Mutating a minibinder against an oyster C-type lectin

How should a helical binder cover a surface where aromatic and aliphatic side chains lie among acids, bases and exposed backbone? Burying nonpolar surface is generally rewarding, but polar groups that lose their water need new partners. This is the problem posed by a site on C-type lectin domain family 4 member A isoform X2, from oysters (Ostreidae).

Target sequence: MEEEPEETIECPGVWEENDGSKYCFVISKADWDLAERKCSMMGGHLVAIESESEDMWIYERMNFYTNITGPDAKWWSGGTDKDSEDIFYWQHSRQNLTFDKWNYGDPSGDKDENCLLLLLLDHWQDYPCSDEYSFICEK

Starting minibinder, 73 residues: MSEEEKIERKEKELRFRASVVKKMVAQIEDPKDKESRLKYMIEYFKENVSEELEEVFEEVKEEFEELIEELRQ

The predicted pose of the binder on its target:
Amino acid sequence: MEEEPEETIECPGVWEENDGSKYCFVISKADWDLAERKCSMMGGHLVAIESESEDMWIYERMNFYTNITGPDAKWWSGGTDKDSEDIFYWQHSRQNLTFDKWNYGDPSGDKDENCLLLLLLDHWQDYPCSDEYSFICEK
Amino acid sequence: MSEEEKIERKEKELRFRASVVKKMVAQIEDPKDKESRLKYMIEYFKENVSEELEEVFEEVKEEFEELIEELRQ
Repeated sequence: MEEEPEETIECPGVWEENDGSKYCFVISKADWDLAERKCSMMGGHLVAIESESEDMWIYERMNFYTNITGPDAKWWSGGTDKDSEDIFYWQHSRQNLTFDKWNYGDPSGDKDENCLLLLLLDHWQDYPCSDEYSFICEK
Repeated sequence: MSEEEKIERKEKELRFRASVVKKMVAQIEDPKDKESRLKYMIEYFKENVSEELEEVFEEVKEEFEELIEELRQ
């Protein structure tokens, strides 16, 4: 035995490929910590959006999924300010954001733990990490 | 790229999107909501399919209708 097998789960949808990465859109809702753990169990991490082209592709896929989820679906990403007051970073890489699509006036500057939420119409917003939403895993 | 190759790409994309719908609908708990979404997506694909892919659309439609029939059990 090399090591204890890690608990794994399958993507409940399909892994969609874009530019060398794969993405799983998960409709079931979870708070940010649980979503991150589920992505890890799928062999990935919550999505990190590092370019305009990646953002545009994810936006188009979110737009497609509204036909299934309805227009108000919101999706957790891997962005958070939990360990850095008012400074968002991608949790899996520990890198500060190098590209952003924040909605006007966001991030709010709230001192509570906030996580980066993707919205179809309002782009990126910060929401309490304890709230439950759908989420996107990347690997 | 040849016209035939462009059609093949469109067919693969349509079939892939149909498979996504089936997987995502499976995550819905309420059978009436599942049925409603499958019916909606049939119309979505019908309105968005190019003329050369009508036969592929009919295959996708039959698959979704079969799933709807199963839900009515």

Every structure and binding outcome here is a prediction, with no measured affinity behind it.

The binder meets the target with helices 1 and 2. All mutations are in the binder, and each variant is made from and compared with the reference, meaning the best design so far. The starting design is the first reference.

1. Problem: Binder Arg17, in helix 1, forms a salt bridge with target Glu60, lies against target Phe64 and sits close to the like charge of target Arg61. What does R17I do? Solution: Predicted binding is improved, and this variant becomes the reference. Ile17 only grazes Phe64. Binder Val25 now meets target Ile68 and binder Gln27 hydrogen-bonds to the backbone of target Phe25, while binder Phe16 and Val20 lose target Glu16 and Phe64, respectively. Relief of the repulsion with Arg61 probably outweighs the lost salt bridge.

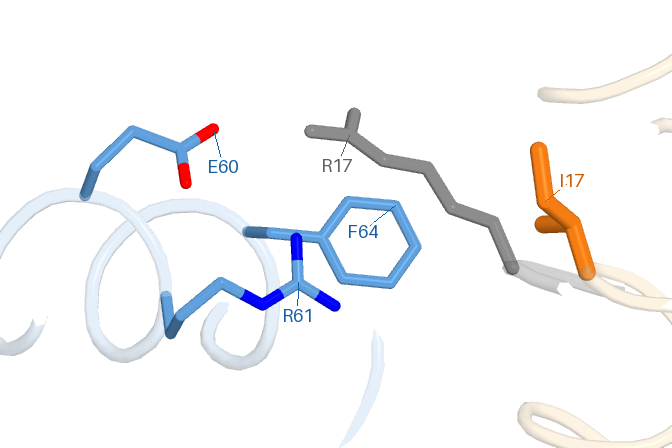
R17I beside target Glu60, Arg61 and Phe64, with the old side chain gray, the new one orange and target residues blue. The close-ups each come from a single predicted structure, whose polar contacts are dashed; some don't hold up in repeat predictions, and the text doesn't count them.

2. Problem: In binder helix 1, Glu13 has no steady target contact, and Ile17 just reaches target Phe64. How does E13Q/I17D fare? Solution: The calculation favors it, and both mutations are carried forward. Asp17 forms a salt bridge with target Arg61 and rests against Phe64, while Gln13 brushes Arg61. Binder Phe16 and Val20 regain their lost contacts, binder Gln27 moves its hydrogen bond to the backbone of target Pro12, and binder Met24 and Val25 leave target Phe25 and Ile68, respectively. The new charge pair is a plausible cause, though this variant cannot separate the two mutations.

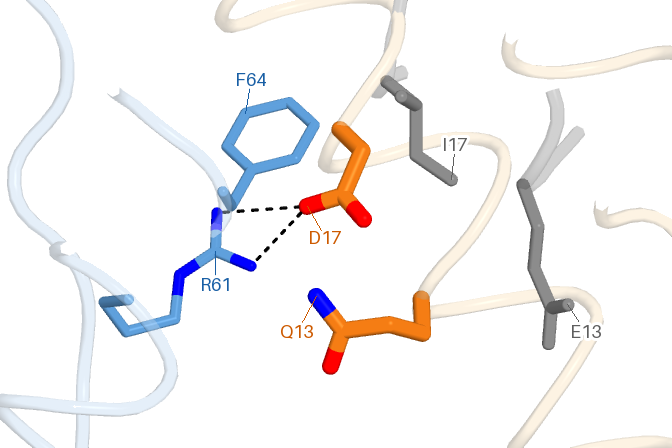
E13Q/I17D with target Arg61 and Phe64.

3. Problem: Binder Lys23, in helix 1, lies against target Gly13 and Val14, and binder Met41, in helix 2, against target Phe64 and Asn67. What follows from K23T/M41Q? Solution: Predicted binding is reduced, so the reference stands. Thr23 keeps only Gly13, while Gln41 hydrogen-bonds to the Asn67 backbone and touches target Ile68. Binder Val21 gains Phe64, but binder Tyr40 loses its hydrogen bond to Asn67, and binder Tyr44 loses Phe64 and Asn67. A loosened helix 2 may be the cost, but either mutation could be responsible.

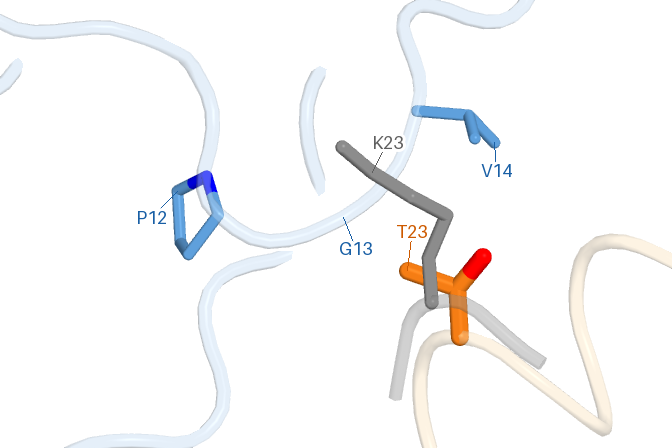
K23T with target Pro12, Gly13 and Val14.

4. Problem: Binder Ser19, in helix 1, makes glancing contact with target Val14. What is the effect of S19E? Solution: Predicted binding is essentially unchanged, and the reference keeps serine. Glu19 touches Val14 just as lightly. The position seems to lie at the rim, where a new charge can remain in water.

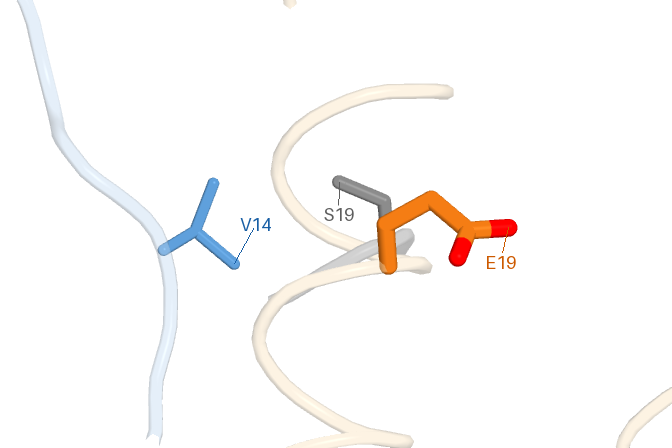
S19E with target Val14.

5. Problem: Binder Met41 sits against Phe64 and Asn67 on the target's helix. How does M41K compare with the reference? Solution: It is strongly disfavored by the calculation and is dropped. The binder can no longer be placed reliably, so its new contacts are unknown. Lysine is flexible like methionine, but would presumably bring a charge into a largely nonpolar seam. The earlier result with polar Gln41 fits this reading without proving it.

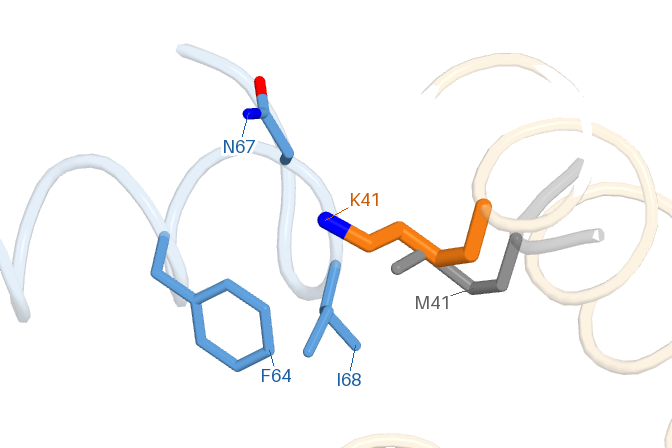
M41K with target Phe64, Asn67 and Ile68.

6. Problem: Binder Lys23 rests on the target loop at Gly13 and Val14. What happens with K23V? Solution: Predicted binding is improved, and Val23 joins the reference. It keeps both loop contacts, while target Phe64 gains contact with binder Val21 and loses it with binder Met41. A compact nonpolar side chain probably covers this loop at less cost than a long, charged one. The similarly shaped threonine is more polar and came with another mutation, so it offers no clean comparison.

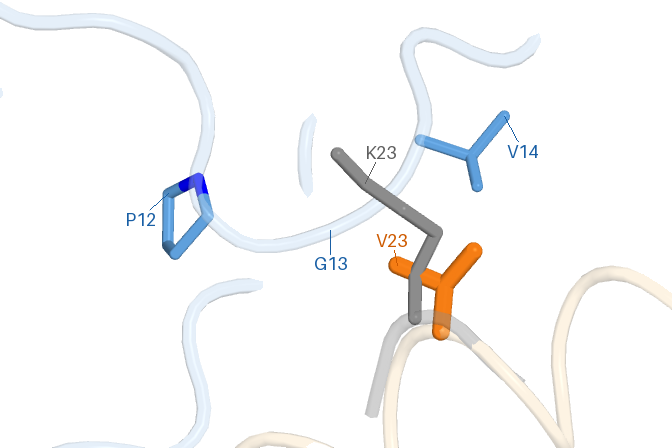
K23V with target Pro12, Gly13 and Val14.

7. Problem: Binder Val20, in helix 1, nestles among target Val14, Phe64 and Tyr65. What does the extra carbon of V20I do? Solution: It leaves predicted binding about the same, and valine stays. Ile20 keeps those partners and reaches target Glu16, but binder Val23 loses Val14. The site appears to accept a slightly larger aliphatic group, with the gain and loss roughly cancelling.

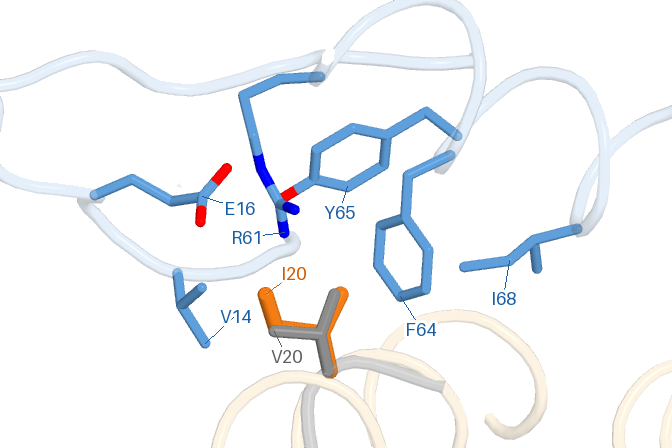
V20I with target Val14, Glu16, Phe64 and Tyr65 among the surrounding residues.

8. Problem: Binder Arg37, in helix 2, hydrogen-bonds to the backbone of target Asn67 and leans on target Ile68. How does R37F fare? Solution: Predicted binding is greatly reduced, and the reference is retained. Phe37 still touches Ile68, but its ring cannot supply the hydrogen bond. Binder Val21 also loses target Phe64 and Ile68, and binder Met41 loses Ile68. The arginine probably acts as a polar anchor that holds the nearby packing in register.

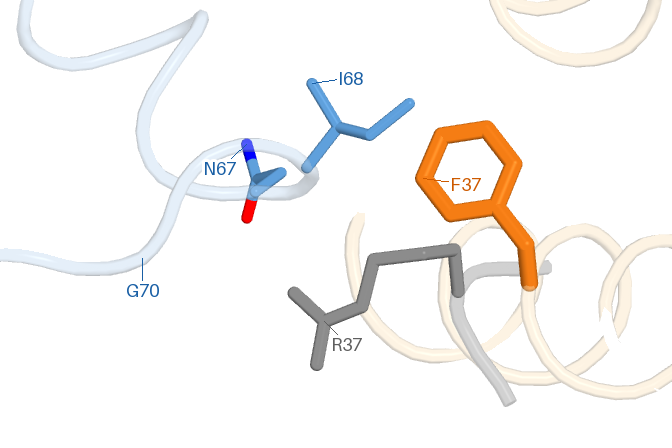
R37F with target Asn67, Ile68 and Gly70.

9. Problem: Binder Val21, in helix 1, contacts target Phe64 and Ile68. What comes of V21I? Solution: The calculation disfavors it, so Val21 remains. Ile21 keeps both partners, but binder Met41 loses Ile68 and binder Phe45 loses Phe64. The added carbon seems to crowd its neighbors on helix 2. A substitution tolerated at one position can thus be costly at the next.

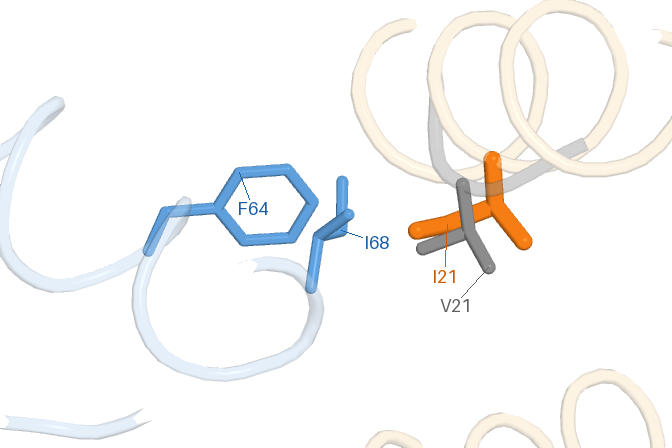
V21I with target Phe64 and Ile68.

10. Problem: Binder Val23 covers target Gly13 and Val14. What is the result of V23W? Solution: Predicted binding is sharply reduced, and the mutation is discarded. No dependable model of the complex emerges. Because glycine has no side chain, this position lies against the target's backbone, where there may be too little room for a broad, rigid indole. Lysine, although long, could bend away.

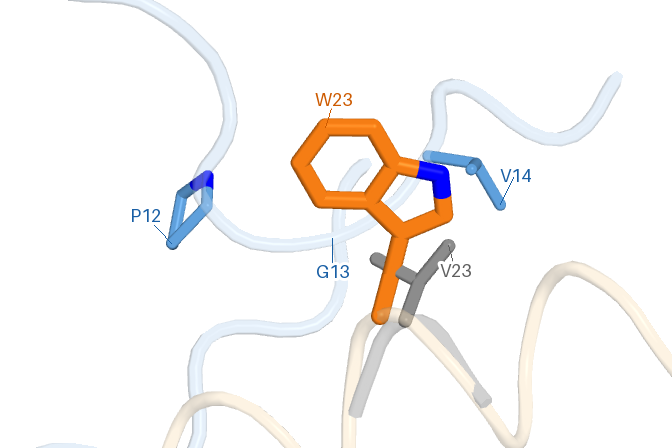
V23W with target Pro12, Gly13 and Val14.

11. Problem: Binder Arg9, in helix 1, and Glu47, in helix 2, have no lasting contact with the target. What does R9K/E47M change? Solution: Predicted binding is effectively unchanged, and neither mutation is kept. Lys9 and Met47 likewise find no steady partner. Removing a charge or adding nonpolar surface probably matters little where the side chain does not meet the target.

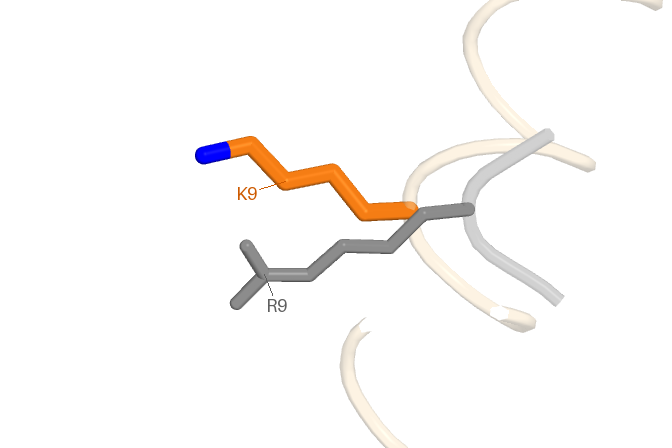
R9K, with no target residue close enough to be drawn.

12. Problem: Binder Asp17 pairs with target Arg61 and touches target Phe64. How does D17I, a return to isoleucine, fare now that the binder carries Gln13 and Val23? Solution: The calculation strongly disfavors it, and Asp17 stays. The variant has no trustworthy bound position. This single mutation isolates the value of aspartate in the current reference, most likely through its salt bridge. Isoleucine's earlier advantage was over arginine, and removing a repulsion is apparently worth less than replacing it with an attraction.

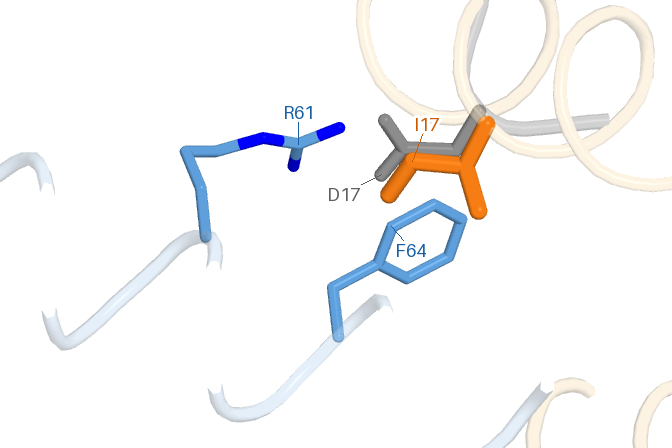
D17I laid onto the earlier design's pose, with target Arg61 and Phe64.

13. Problem: Binder Gln27, in helix 1, lies against target Pro12 and hydrogen-bonds to its backbone. What does Q27T do? Solution: Predicted binding is reduced, so glutamine is retained. Thr27 makes no persistent contact with the target. Threonine can also form hydrogen bonds, but it is probably too short to reach this loop.

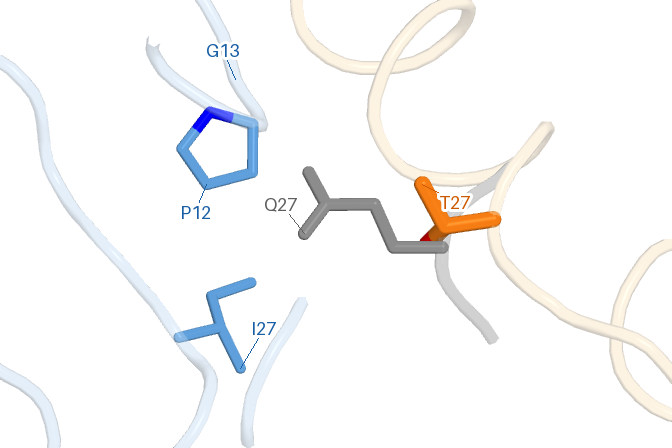
Q27T with target Pro12, Gly13 and Ile27.

14. Problem: In binder helix 1, Lys6 has no steady target partner, while Val20 meets target Val14, Phe64 and Tyr65. How does K6I/V20I compare? Solution: The calculation shows no clear preference, and the reference stands. Ile6 does not engage the target. Ile20 again keeps valine's partners and adds target Glu16, and binder Asp17 now lies near the like charge of that glutamate. Since V20I alone is also neutral, K6I appears to contribute little.

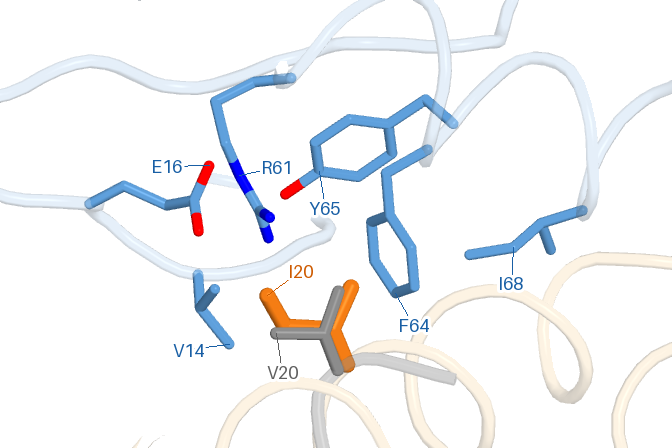
V20I with nearby target residues, including Val14, Glu16, Phe64 and Tyr65.

15. Problem: Binder Asp17 contacts target Arg61 and Phe64, and binder Arg37 contacts target Ile68 and the backbone of target Asn67. What follows from D17E/R37L? Solution: Predicted binding is greatly reduced, and both mutations are dropped. The binder's placement is too uncertain to assign contacts. Leucine cannot make arginine's hydrogen bond, and glutamate holds its charge farther out than aspartate. Either change could matter, and this variant does not distinguish them.

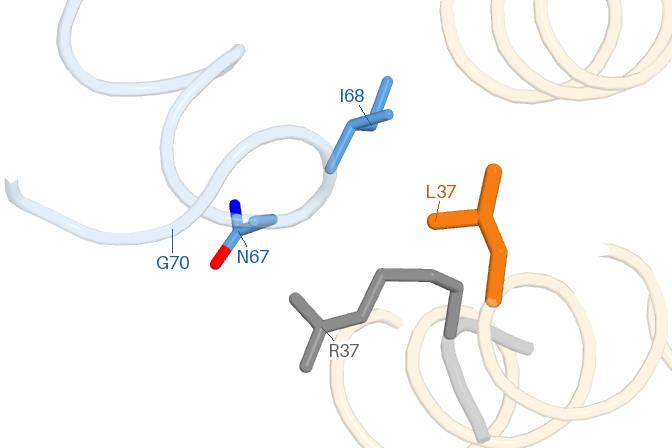
R37L with target Asn67, Ile68 and Gly70.

16. Problem: Binder Val20 sits among target Val14, Phe64 and Tyr65. What is the effect of V20E? Solution: This variant is heavily disfavored by the calculation and is set aside. No convincing bound arrangement is found. A carboxylate among these side chains would probably shed water without adequate compensation. Together with the tolerance for isoleucine, this suggests that the position needs to be nonpolar.

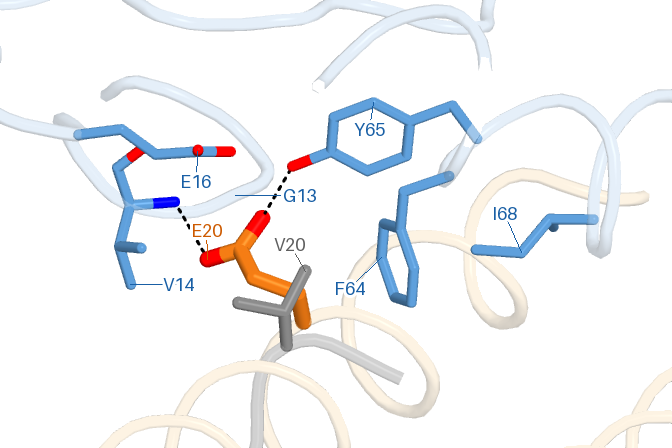
V20E with neighboring target residues, including Val14, Glu16, Phe64 and Tyr65.

17. Problem: Binder Phe45, in helix 2, lies against target Phe64. What happens when F45H exchanges one aromatic ring for another? Solution: Predicted binding is much reduced, and Phe45 stays. His45 has no stable target contact, and binder Arg37 loses its hydrogen bond to the backbone of target Asn67. The smaller, more polar ring seems a poor partner for Phe64, and losing that contact may unsettle helix 2.

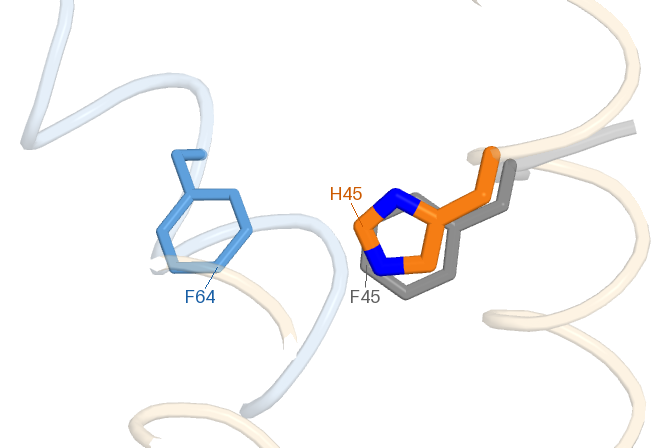
F45H with target Phe64.

18. Problem: Binder Asp17 forms a salt bridge with target Arg61 and rests on target Phe64. What does D17E do by itself? Solution: The calculation strongly disfavors it, so aspartate remains. Glu17 keeps both interactions, yet binder Val21 loses target Phe64 and Ile68, and binder Met41 loses Ile68. Accommodating the longer acid may push the binder off its nonpolar contacts. This mutation alone could account for the result of D17E/R37L, so the effect of Leu37 remains unknown.

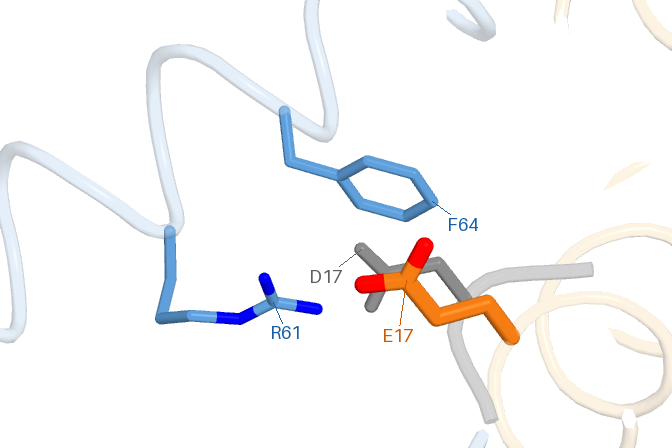
D17E with target Arg61 and Phe64.

19. Problem: Binder Asp17 engages target Arg61 and Phe64, while binder Met24, also in helix 1, fits among target Ile27, Tyr65 and Ile68. How does D17Y/M24F fare? Solution: Predicted binding is steeply reduced, and neither mutation is adopted. The complex cannot be modelled with confidence. Tyrosine gives up the salt bridge, and phenylalanine may be too rigid for methionine's niche. Other replacements of Asp17 are very costly by themselves, so the loss cannot be pinned on Phe24.

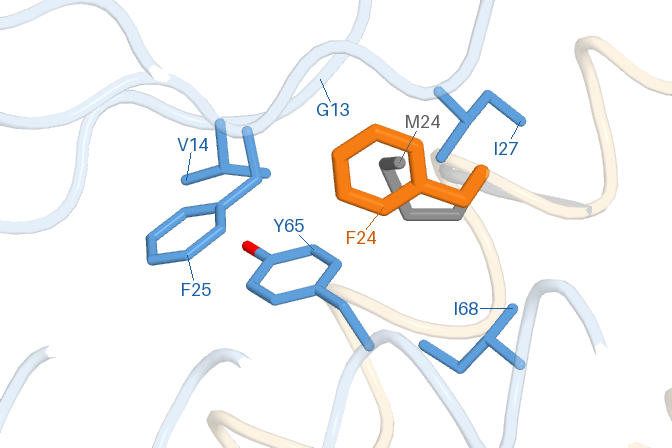
M24F laid onto the earlier design's pose, with target residues including Ile27, Tyr65 and Ile68.

The best design overall is variant 6, which differs from the start by E13Q/R17D/K23V. Its predicted binding is greatly improved over the starting design, and its interface is modelled with confidence.

Final sequence: MSEEEKIERKEKQLRFDASVVKVMVAQIEDPKDKESRLKYMIEYFKENVSEELEEVFEEVKEEFEELIEELRQ

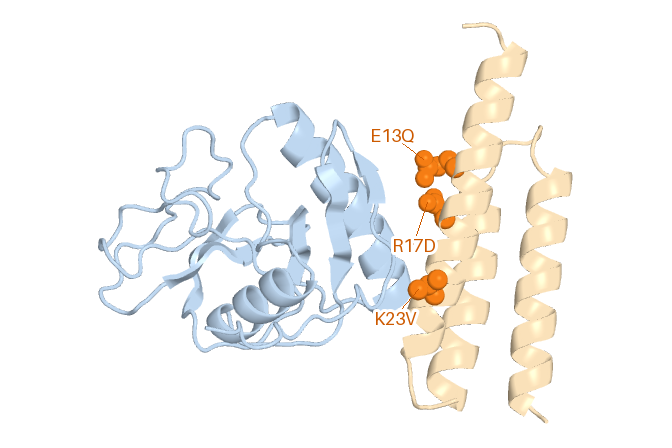
The whole final complex, with the target pale blue, the binder pale orange and the side chains changed by E13Q/R17D/K23V as orange spheres.

For this target, the predictions favor a closely fitted nonpolar core over target Val14, Phe64, Tyr65 and Ile68. The binder supplies it with valine or isoleucine at 20, valine at 21, compact valine at 23, methionine at 41 and phenylalanine at 45. Binder Phe16, Met24, Tyr40 and Tyr44 also line the modelled interface, though none is tested alone.

Around that core, the predictions favor polar binder side chains with suitable reach: a short acid at 17 for target Arg61, glutamine at 27 for the backbone of target Pro12, and arginine at 37 for the backbone of target Asn67. The mutations tried at binder positions 6, 9, 19 and 47 make little difference. The calculation argues against charge at 20 or 41, extra bulk at 21 or 23, a polar ring at 45, and losing the hydrogen bonds at 27 or 37. At 17 it disfavors a positive charge, a nonpolar replacement for aspartate, and even an acid one carbon longer.